The target is a putative PIN family toxin component of a toxin-antitoxin system, from candidate phyla bacteria.

Target sequence: MRVVFDTNILISAFLWQKRLKLIYQAIRQNQLTPCFTKETWDEFLRALAYPKFKKQILKIGIAPDEITRLITSRYYFIPLTPEISVIKDDPSDNNILSAALVTKSEFIISGDRHLLSLKKFVDIPILSPQQFLKRFKKSKTQK

Starting Fv, with heavy (HC) and light (LC) chains each numbered sequentially: VH: QVQLQQSDAELVKPGASVKISCKASGYPFMLRFNHWVKQKPEQGLEWIGYIEPWDDDTKYNEKFKGKATLTADKSSSTAYMQLNSLTSEDSAVYFCKMGFTEYWGQGTTLTVSS VL: DIVMTQSQKFMSTSLGNRVSVTCKASQNVKPVLAWFQQKPGQSPKTLIYSASIRASGVPDRFTGSGSGTDFTLTINNVQSEDLAEYFCQQLGGGPTTFGGGTKLEIK

The predicted pose of the binder on its target:
Amino acid sequence: MRVVFDTNILISAFLWQKRLKLIYQAIRQNQLTPCFTKETWDEFLRALAYPKFKKQILKIGIAPDEITRLITSRYYFIPLTPEISVIKDDPSDNNILSAALVTKSEFIISGDRHLLSLKKFVDIPILSPQQFLKRFKKSKTQK
Amino acid sequence: QVQLQQSDAELVKPGASVKISCKASGYPFMLRFNHWVKQKPEQGLEWIGYIEPWDDDTKYNEKFKGKATLTADKSSSTAYMQLNSLTSEDSAVYFCKMGFTEYWGQGTTLTVSS
Amino acid sequence: DIVMTQSQKFMSTSLGNRVSVTCKASQNVKPVLAWFQQKPGQSPKTLIYSASIRASGVPDRFTGSGSGTDFTLTINNVQSEDLAEYFCQQLGGGPTTFGGGTKLEIK
């Protein structure tokens, strides 16, 4: 199942294993395929250096390249990005919507209220992690 | 592999109703949008609407409101389109499709003839 | 509604040639645009999505270009199996709409 993650949600799944443990496990088990373009991948790599993530990485003793190696062993990557301008003056959100479209992702998983208020983009539901996990668990019991 | 199997061609009289089925296999039916498209000879393609099986959310092209009714049966992984008050203008090939660009059914030919 | 115009209803070419099918939107569709091939008696098949991304299994002689309102499907080295009708579809605004189609004939 191909999905685009908000960068913060994806990093948090590796660093804070309470609510997001199921997302981490599903990626590790090849049940979820995180999808990227060049722009969203570069953002993900930059975000690993943010003070809030860097502090947690040091605290738990995980190497940032362990996170990136797991993701690159699982991910679906499109190196080209079409220009998409759906949300005025929000390049980060437009990059997420663009990545979902070009990778043919089935869901966008975000904690951002602005993205969540859209509810869907071109048949791609935009869900919180909790909303997504509800659908994901139910789909596993349906043949 | 993902497959969309549509019901057989139909020959019906004006004023009748018809229900076209689209059975999906090879993917989680409740997680994807189901679209319907009309094709008349030499007139190209018209989008009818979609249904999202997760919560039965529907959206219709204004031209087809009242003409078409979209439903989904999650237990059978089948989408349905009902066309009401049929006229000769409803004679066309109707396609179901999953998502915007990915998978098309084989089409169902509808002939409305007196 | 966004009107999609394919001004060339018919095109004729020879094997090995390059042809361009054009599609014009009545307003900016933010390159959320697809191209389909439909051979006689068959369902449409996706060639290009997001204006320029080839669908899986589509030969690289098919390319999509353009943005805003003007879009082009280019077929290089035309083959006999390319005899088909070609449609654009916008997904960038309002109800999704299709172009009227362009029939490609091969001499």
């Amino acid at each position: 199942m191909r999905v685009v993650f908000d960068t913060n949600i994806l990093i948090s799944a590796f660093l804070w294993q309470k609510r997001l443990k199921l997302i981490y496990q599903a990626i590790r088990q090849n049940q979820l395929t995180p999808c990227f373009t060049k722009e969203t991948w570069d953002e993900f790599l930059r975000a690993l250096a943010y003070p809030k993530f860097k502090k947690q990485i040091l605290k738990i003793g995980i190497a940032p390249d362990e996170i990136t190696r797991l993701i690159t062993s699982r991910y679906y990557f499109i190196p080209l990005t079409p220009e998409i301008s759906v949300i005025k003056d929000d390049p980060s959100d437009n990059n997420i919507l663009s990545a979902a479209l070009v990778t043919k992702s089935e869901f966008i998983i975000s904690g951002d209220r602005h993205l969540l208020s859209l509810k869907k983009f071109v048949d791609i539901p935009i869900l919180s992690p909790q909303q997504f996990l509800k659908r994901f668990k139910k789909s596993k019991t349906q043949k | 592999q993902v497959q969309l199997q549509q019901s057989d061609a139909e020959l019906v009289k004006p004023g009748a109703s018809v229900k076209i089925s689209c059975k999906a296999s090879g993917y989680p039916f409740m997680l994807r949008f189901n679209h319907w498209v009309k094709q008349k000879p030499e007139q190209g393609l018209e989008w009818i609407g979609y249904i999202e099986p997760w919560d039965d959310d529907t959206k219709y092209n204004e031209k087809f409101k009242g003409k078409a009714t979209l439903t989904a049966d999650k237990s059978s992984s089948t989408a349905y389109m009902q066309l009401n008050s049929l006229t000769s203008e409803d004679s066309a090939v109707y396609f179901c499709k999953m998502g915007f660009t990915e998978y098309w059914g084989q089409g169902t030919t509808l002939t409305v003839s007196s | 509604d966004i009107v999609m115009t394919q001004s060339q209803k018919f095109m004729s070419t020879s094997l090995g040639n390059r042809v361009s099918v054009t599609c014009k939107a009545s307003q900016n569709v933010k390159p959320v645009l697809a191209w389909f091939q439909q051979k006689p008696g068959q369902s449409p098949k996706t060639l290009i999505y997001s204006a320029s991304i080839r669908a899986s299994g589509v030969p690289d002689r098919f390319t999509g270009s353009g943005s805003g309102t003007d879009f082009t499907l280019t077929i290089n080295n035309v083959q006999s199996e390319d005899l088909a009708e070609y449609f654009c579809q916008q997904l960038g605004g309002g109800p999704t709409t299709f172009g009227g189609g362009t029939k490609l004939e091969i001499k």

Every structure and binding outcome here is computed, and nothing has been measured.

The first design is HC M30A/G99A. HC Met30 packs on the target's Gln142, while HC Gly99 only grazes its Asp123. The variant shows reduced predicted binding, and the starting Fv remains the current lead. No reliable pose emerges, so the lost methionine and the added methyl at 99 are both suspects.

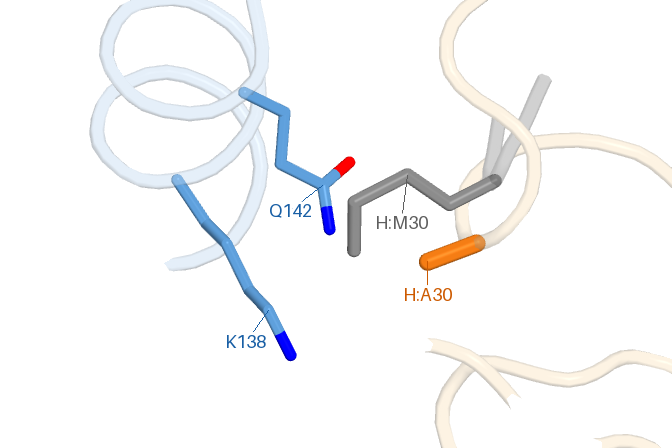
HC M30A near Lys138 and Gln142, with the old side chain gray, the new one orange and target residues blue. The close-ups each come from a single predicted structure, whose polar contacts are dashed; the discussion ignores those that don't recur across predictions.

HC L31Y replaces a leucine resting on the target's Phe107 and Ser139. Once it is made, the binder is expected to grip more loosely than the current lead. The complex cannot be placed with confidence, but tyrosine may simply be too bulky here.

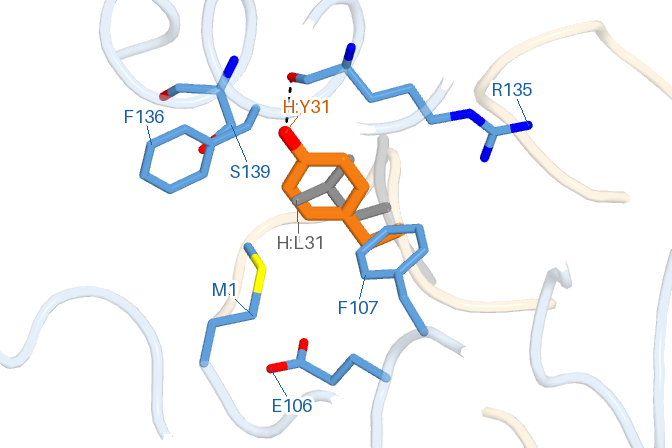
HC L31Y with target Phe107, Arg135 and Ser139.

In HC F33Y/Y50K, the original Phe33 lies against target Lys120, Asp123 and Pro125, and Tyr50 hydrogen-bonds to Lys120. The pair leaves a weaker predicted binder, again without a trustworthy pose. A lysine facing Lys120 could be repelled, though the new hydroxyl at 33 may also matter.

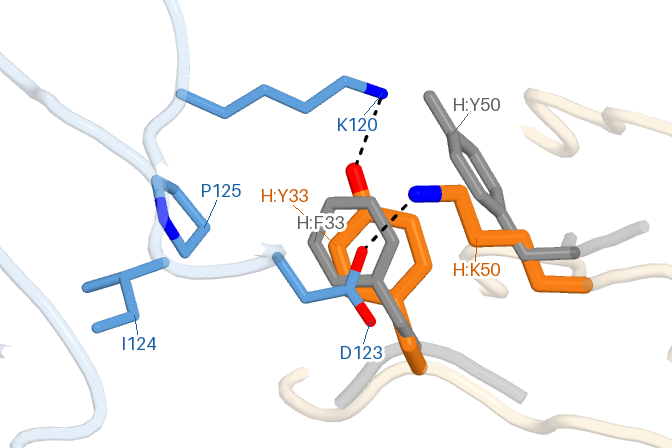
HC F33Y/Y50K with target Lys120, Asp123, Ile124 and Pro125.

LC K30Q changes a lysine that just brushes target Glu83 and Ser85. On a quick pass through the prediction, it seems to help binding, and it becomes the current lead. LC Gln30 packs on Ile84 and hydrogen-bonds to the Ser85 backbone, although HC Lys74 loses its backbone hydrogen bond to Gln142. A neutral amide probably suits this loop's exposed backbone better than a loosely held charge does.

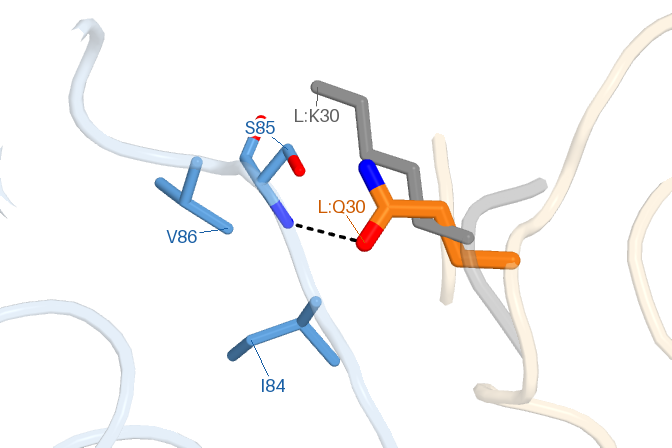
LC K30Q beside target Ile84, Ser85 and Val86.

Next is HC L31N with LC G94D. The leucine now touches target Phe107, Arg135 and Ser139, and the glycine has no steady partner. Our model suggests that the pair hardly affects recognition, so the current lead stands. HC Asn31 keeps Phe107 and hydrogen-bonds to Ser139, perhaps making up for lost packing. LC Asp94 finds no lasting contact.

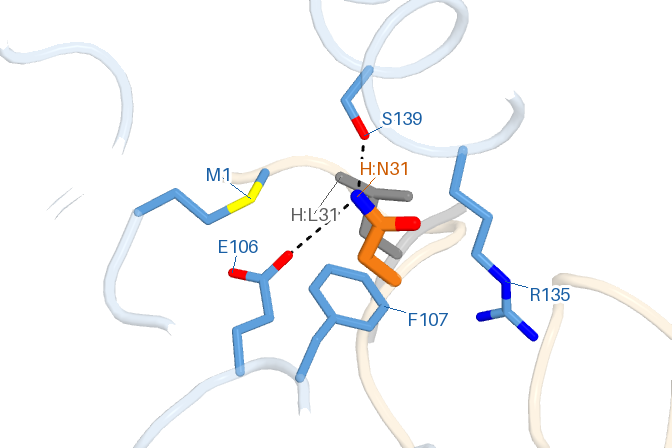
HC L31N with target Phe107, Arg135 and Ser139.

HC Y27H/F100Q alters a tyrosine hydrogen-bonded to target Glu106 and a phenylalanine packed on Leu101, Val122 and Asp123. The variant shows essentially unchanged predicted binding and is not kept. HC His27 preserves the bond to Glu106, while HC Gln100 packs on Val122 and Ile124 and hydrogen-bonds to the Val122 backbone. That polar contact may compensate for the missing ring.

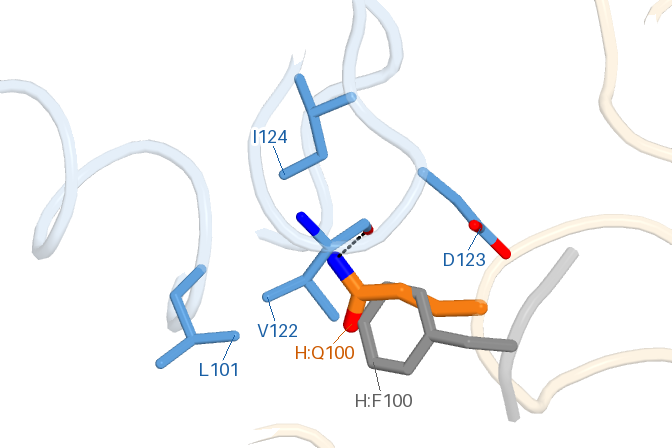
HC F100Q with target Leu101, Val122, Asp123 and Ile124.

HC Y50P replaces the tyrosine that hydrogen-bonds to target Lys120. With it in place, the binder is predicted to grip far more loosely than the current lead. There is no dependable pose to inspect. Proline cannot offer that hydrogen bond, and it may also distort the strand leading into CDR-H2.

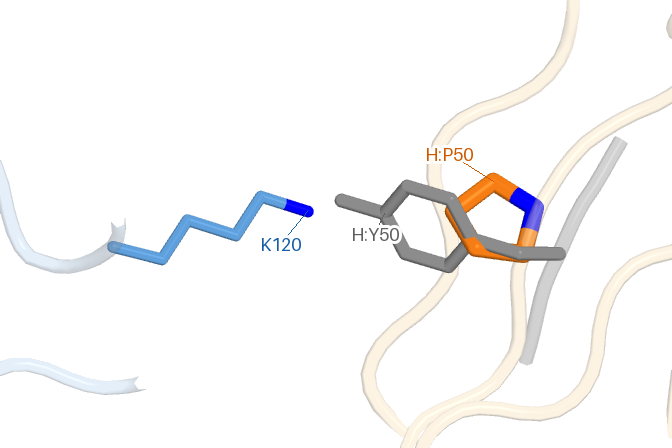
HC Y50P beside target Lys120.

HC Y50H with LC S50N changes the same Lys120 partner, plus a serine packed on target Leu101. This leaves a much weaker binder in the model, with no convincing placement. Histidine can hydrogen-bond but may fall short of Lys120, and asparagine could crowd Leu101.

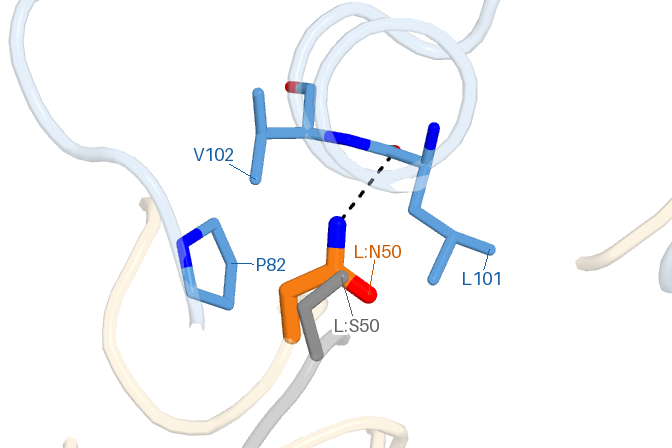
LC S50N with target Pro82, Leu101 and Val102.

HC Y50I with LC V32R again swaps the tyrosine at Lys120, along with a valine resting on target Leu101. At a glance, the prediction says it hurts binding badly, and the pose is unresolved. Isoleucine has no polar tip, and arginine would bring a charge to a greasy patch. Every design lacking HC Tyr50 has lost its pose, which suggests the tyrosine matters, although only proline was tested alone.

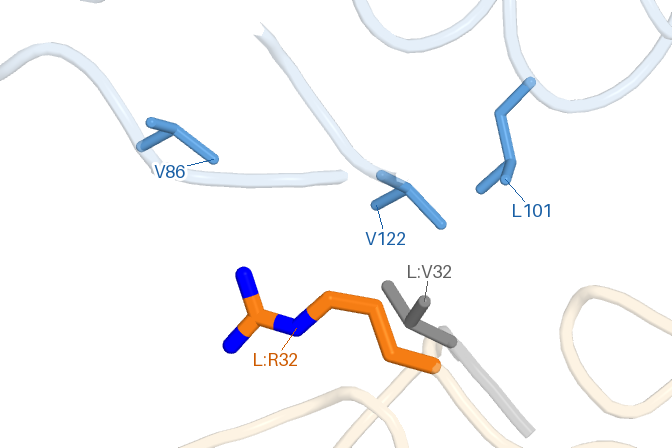
LC V32R laid onto the earlier design's pose, with target Val86, Leu101 and Val122.

HC L31N/G99N changes the leucine on target Phe107, Arg135 and Ser139 and the glycine skimming Asp123. Our model suggests that it enhances recognition, making it the current lead. HC Asn31 holds only Phe107, HC Asn99 packs on Asp123, and the HC Phe100 backbone gains a hydrogen bond to Asp123. This comes despite losing HC Met30's packing on Gln142, HC Trp54's on Lys134 and HC Glu102's salt bridge to Lys104. Closer engagement of Asp123 is a plausible explanation, since L31N made little difference in its earlier pairing, but G99N is never tested alone.

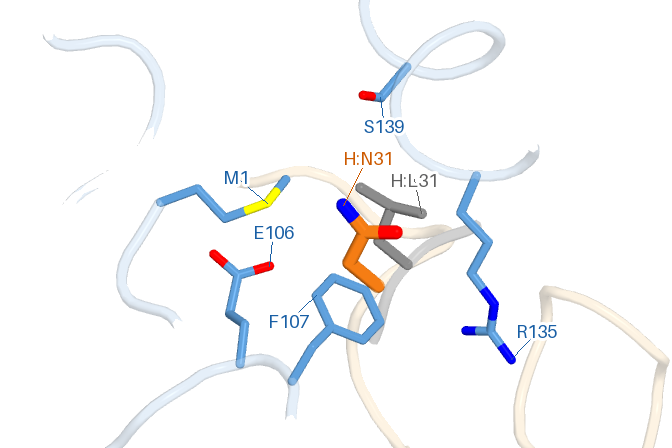
HC L31N with target Glu106, Phe107, Arg135 and Ser139.

HC T101F with LC I53F replaces residues at the edge of contact with target Lys104 and Val102, respectively. The variant shows improved predicted binding and takes over as the current lead. HC Phe101 packs on Leu101, Lys104 and Val122, LC Phe53 covers Pro82 and Val102, and LC Gln30 adds packing on Ser85. The rings likely bury nonpolar surface that the smaller side chains left open, though their shares cannot be separated.

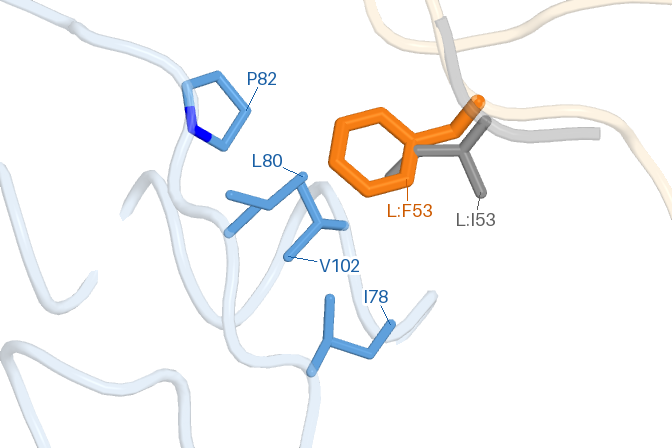
LC I53F with target Ile78, Leu80, Pro82 and Val102.

In LC P31V/G94D, the proline sits against target Pro82, Glu83 and Ile84, while the glycine has no regular contact. Once these are made, the binder is expected to grip about as tightly as the current lead, which stays. LC Val31 keeps only Pro82, and LC Asp94 again has no steady partner. The contacts don't explain why the reduced packing costs so little.

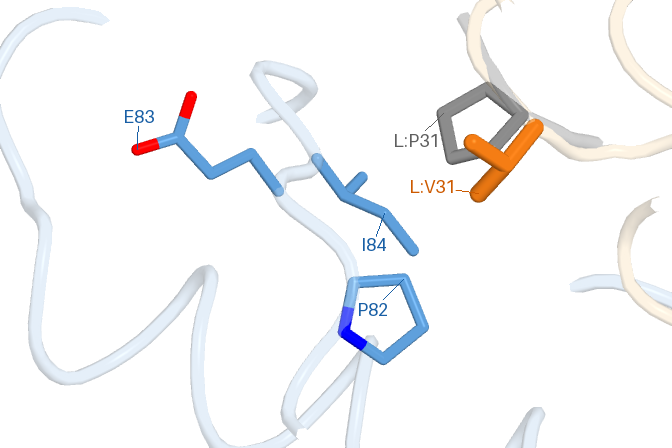
LC P31V with target Pro82, Glu83 and Ile84.

HC P28T with LC L91Y changes a proline with no stable target contact and a leucine on target Val122. It leaves an equally good predicted binder and is not carried forward. HC Thr28 reaches Ser139, and LC Tyr91 stays on Val122. HC Met30 picks up Lys138 and HC Glu52 forms a salt bridge with Lys120. However, HC Arg32 nears the like-charged Arg2, HC Tyr50 loses packing on Lys120, and HC Phe101 slips off Leu101 and Val122. These shifts may cancel.

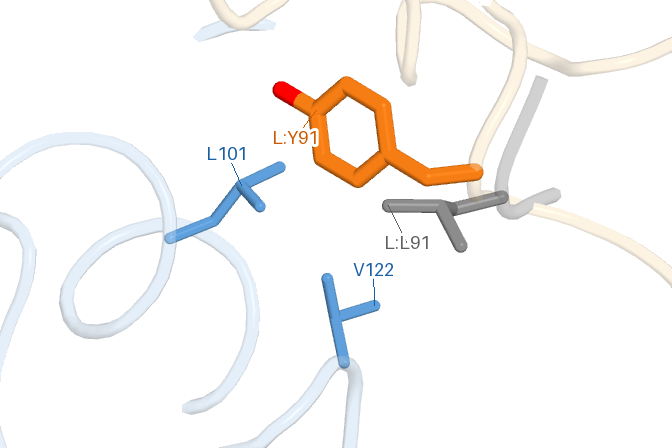
LC L91Y with target Leu101 and Val122.

HC F100D with LC V32L replaces the phenylalanine on target Val122 and Asp123 and a valine now only lightly touching Ile84, Leu101 and Val122. A quick look at the prediction suggests it hurts binding, so the current lead holds. HC Asp100 keeps the backbone hydrogen bond to Asp123 but sets a negative charge beside it. LC Leu32 packs on Leu101, Phe121 and Val122, yet HC Phe101 loses Val122, and LC Gln30 loses Ile84 and its bond to Ser85. Since neutral glutamine was tolerated at 100, repulsion is a likely contributor, though the larger leucine could also be displacing its neighbors.

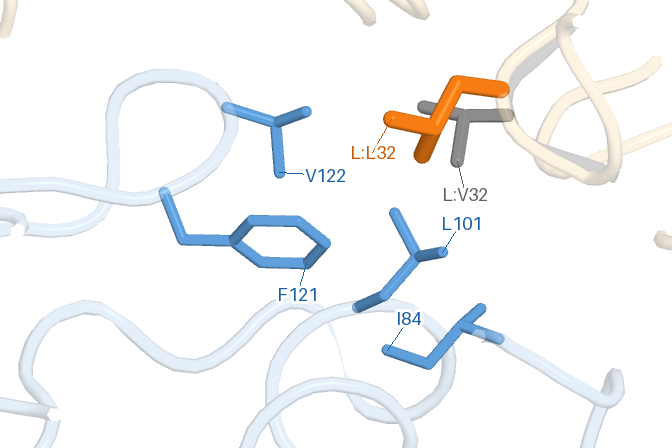
LC V32L with target Ile84, Leu101, Phe121 and Val122.

The best design overall carries HC L31N/G99N/T101F and LC K30Q/I53F. It is predicted to bind far better than the starting Fv, with a confidently modelled interface.

Final sequence: VH: QVQLQQSDAELVKPGASVKISCKASGYPFMNRFNHWVKQKPEQGLEWIGYIEPWDDDTKYNEKFKGKATLTADKSSSTAYMQLNSLTSEDSAVYFCKMNFFEYWGQGTTLTVSS VL: DIVMTQSQKFMSTSLGNRVSVTCKASQNVQPVLAWFQQKPGQSPKTLIYSASFRASGVPDRFTGSGSGTDFTLTINNVQSEDLAEYFCQQLGGGPTTFGGGTKLEIK

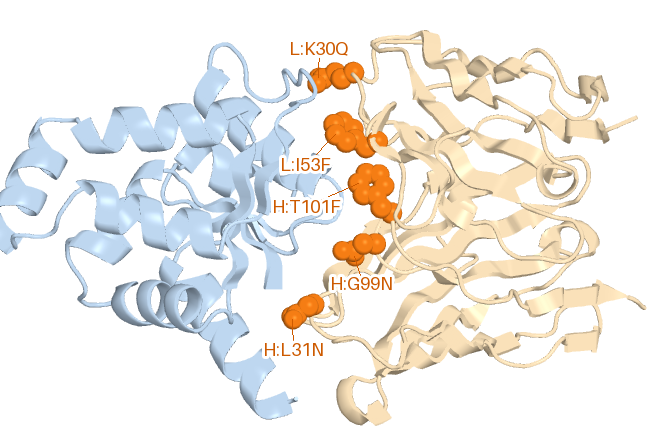
The final complex, with the target pale blue, the binder pale orange and side chains that differ from the start as orange spheres.

The predictions favor a binder centered on the target's loop from Lys120 to Pro125. That means keeping HC Tyr50 for Lys120 and surrounding Asp123 with HC Phe33, His35, Asn99 and an uncharged residue at 100, with Asn99 hydrogen-bonding to the target backbone. They favor aromatic rings at HC 101 and LC 53 over the nonpolar surface of target Pro82, Leu101, Val102 and Val122, and a neutral amide at LC 30 for the Ser85 backbone. Asparagine or leucine fits at HC 31 against Phe107, while salt bridges from HC Arg32 to Glu106 and HC Glu52 to Arg135 persist in the final model.

They argue against replacing HC Tyr50 or putting a bulky ring at HC 31. Less certainly, since these came in pairs, they disfavor an acid at HC 100 beside Asp123 and larger or charged side chains at LC 32.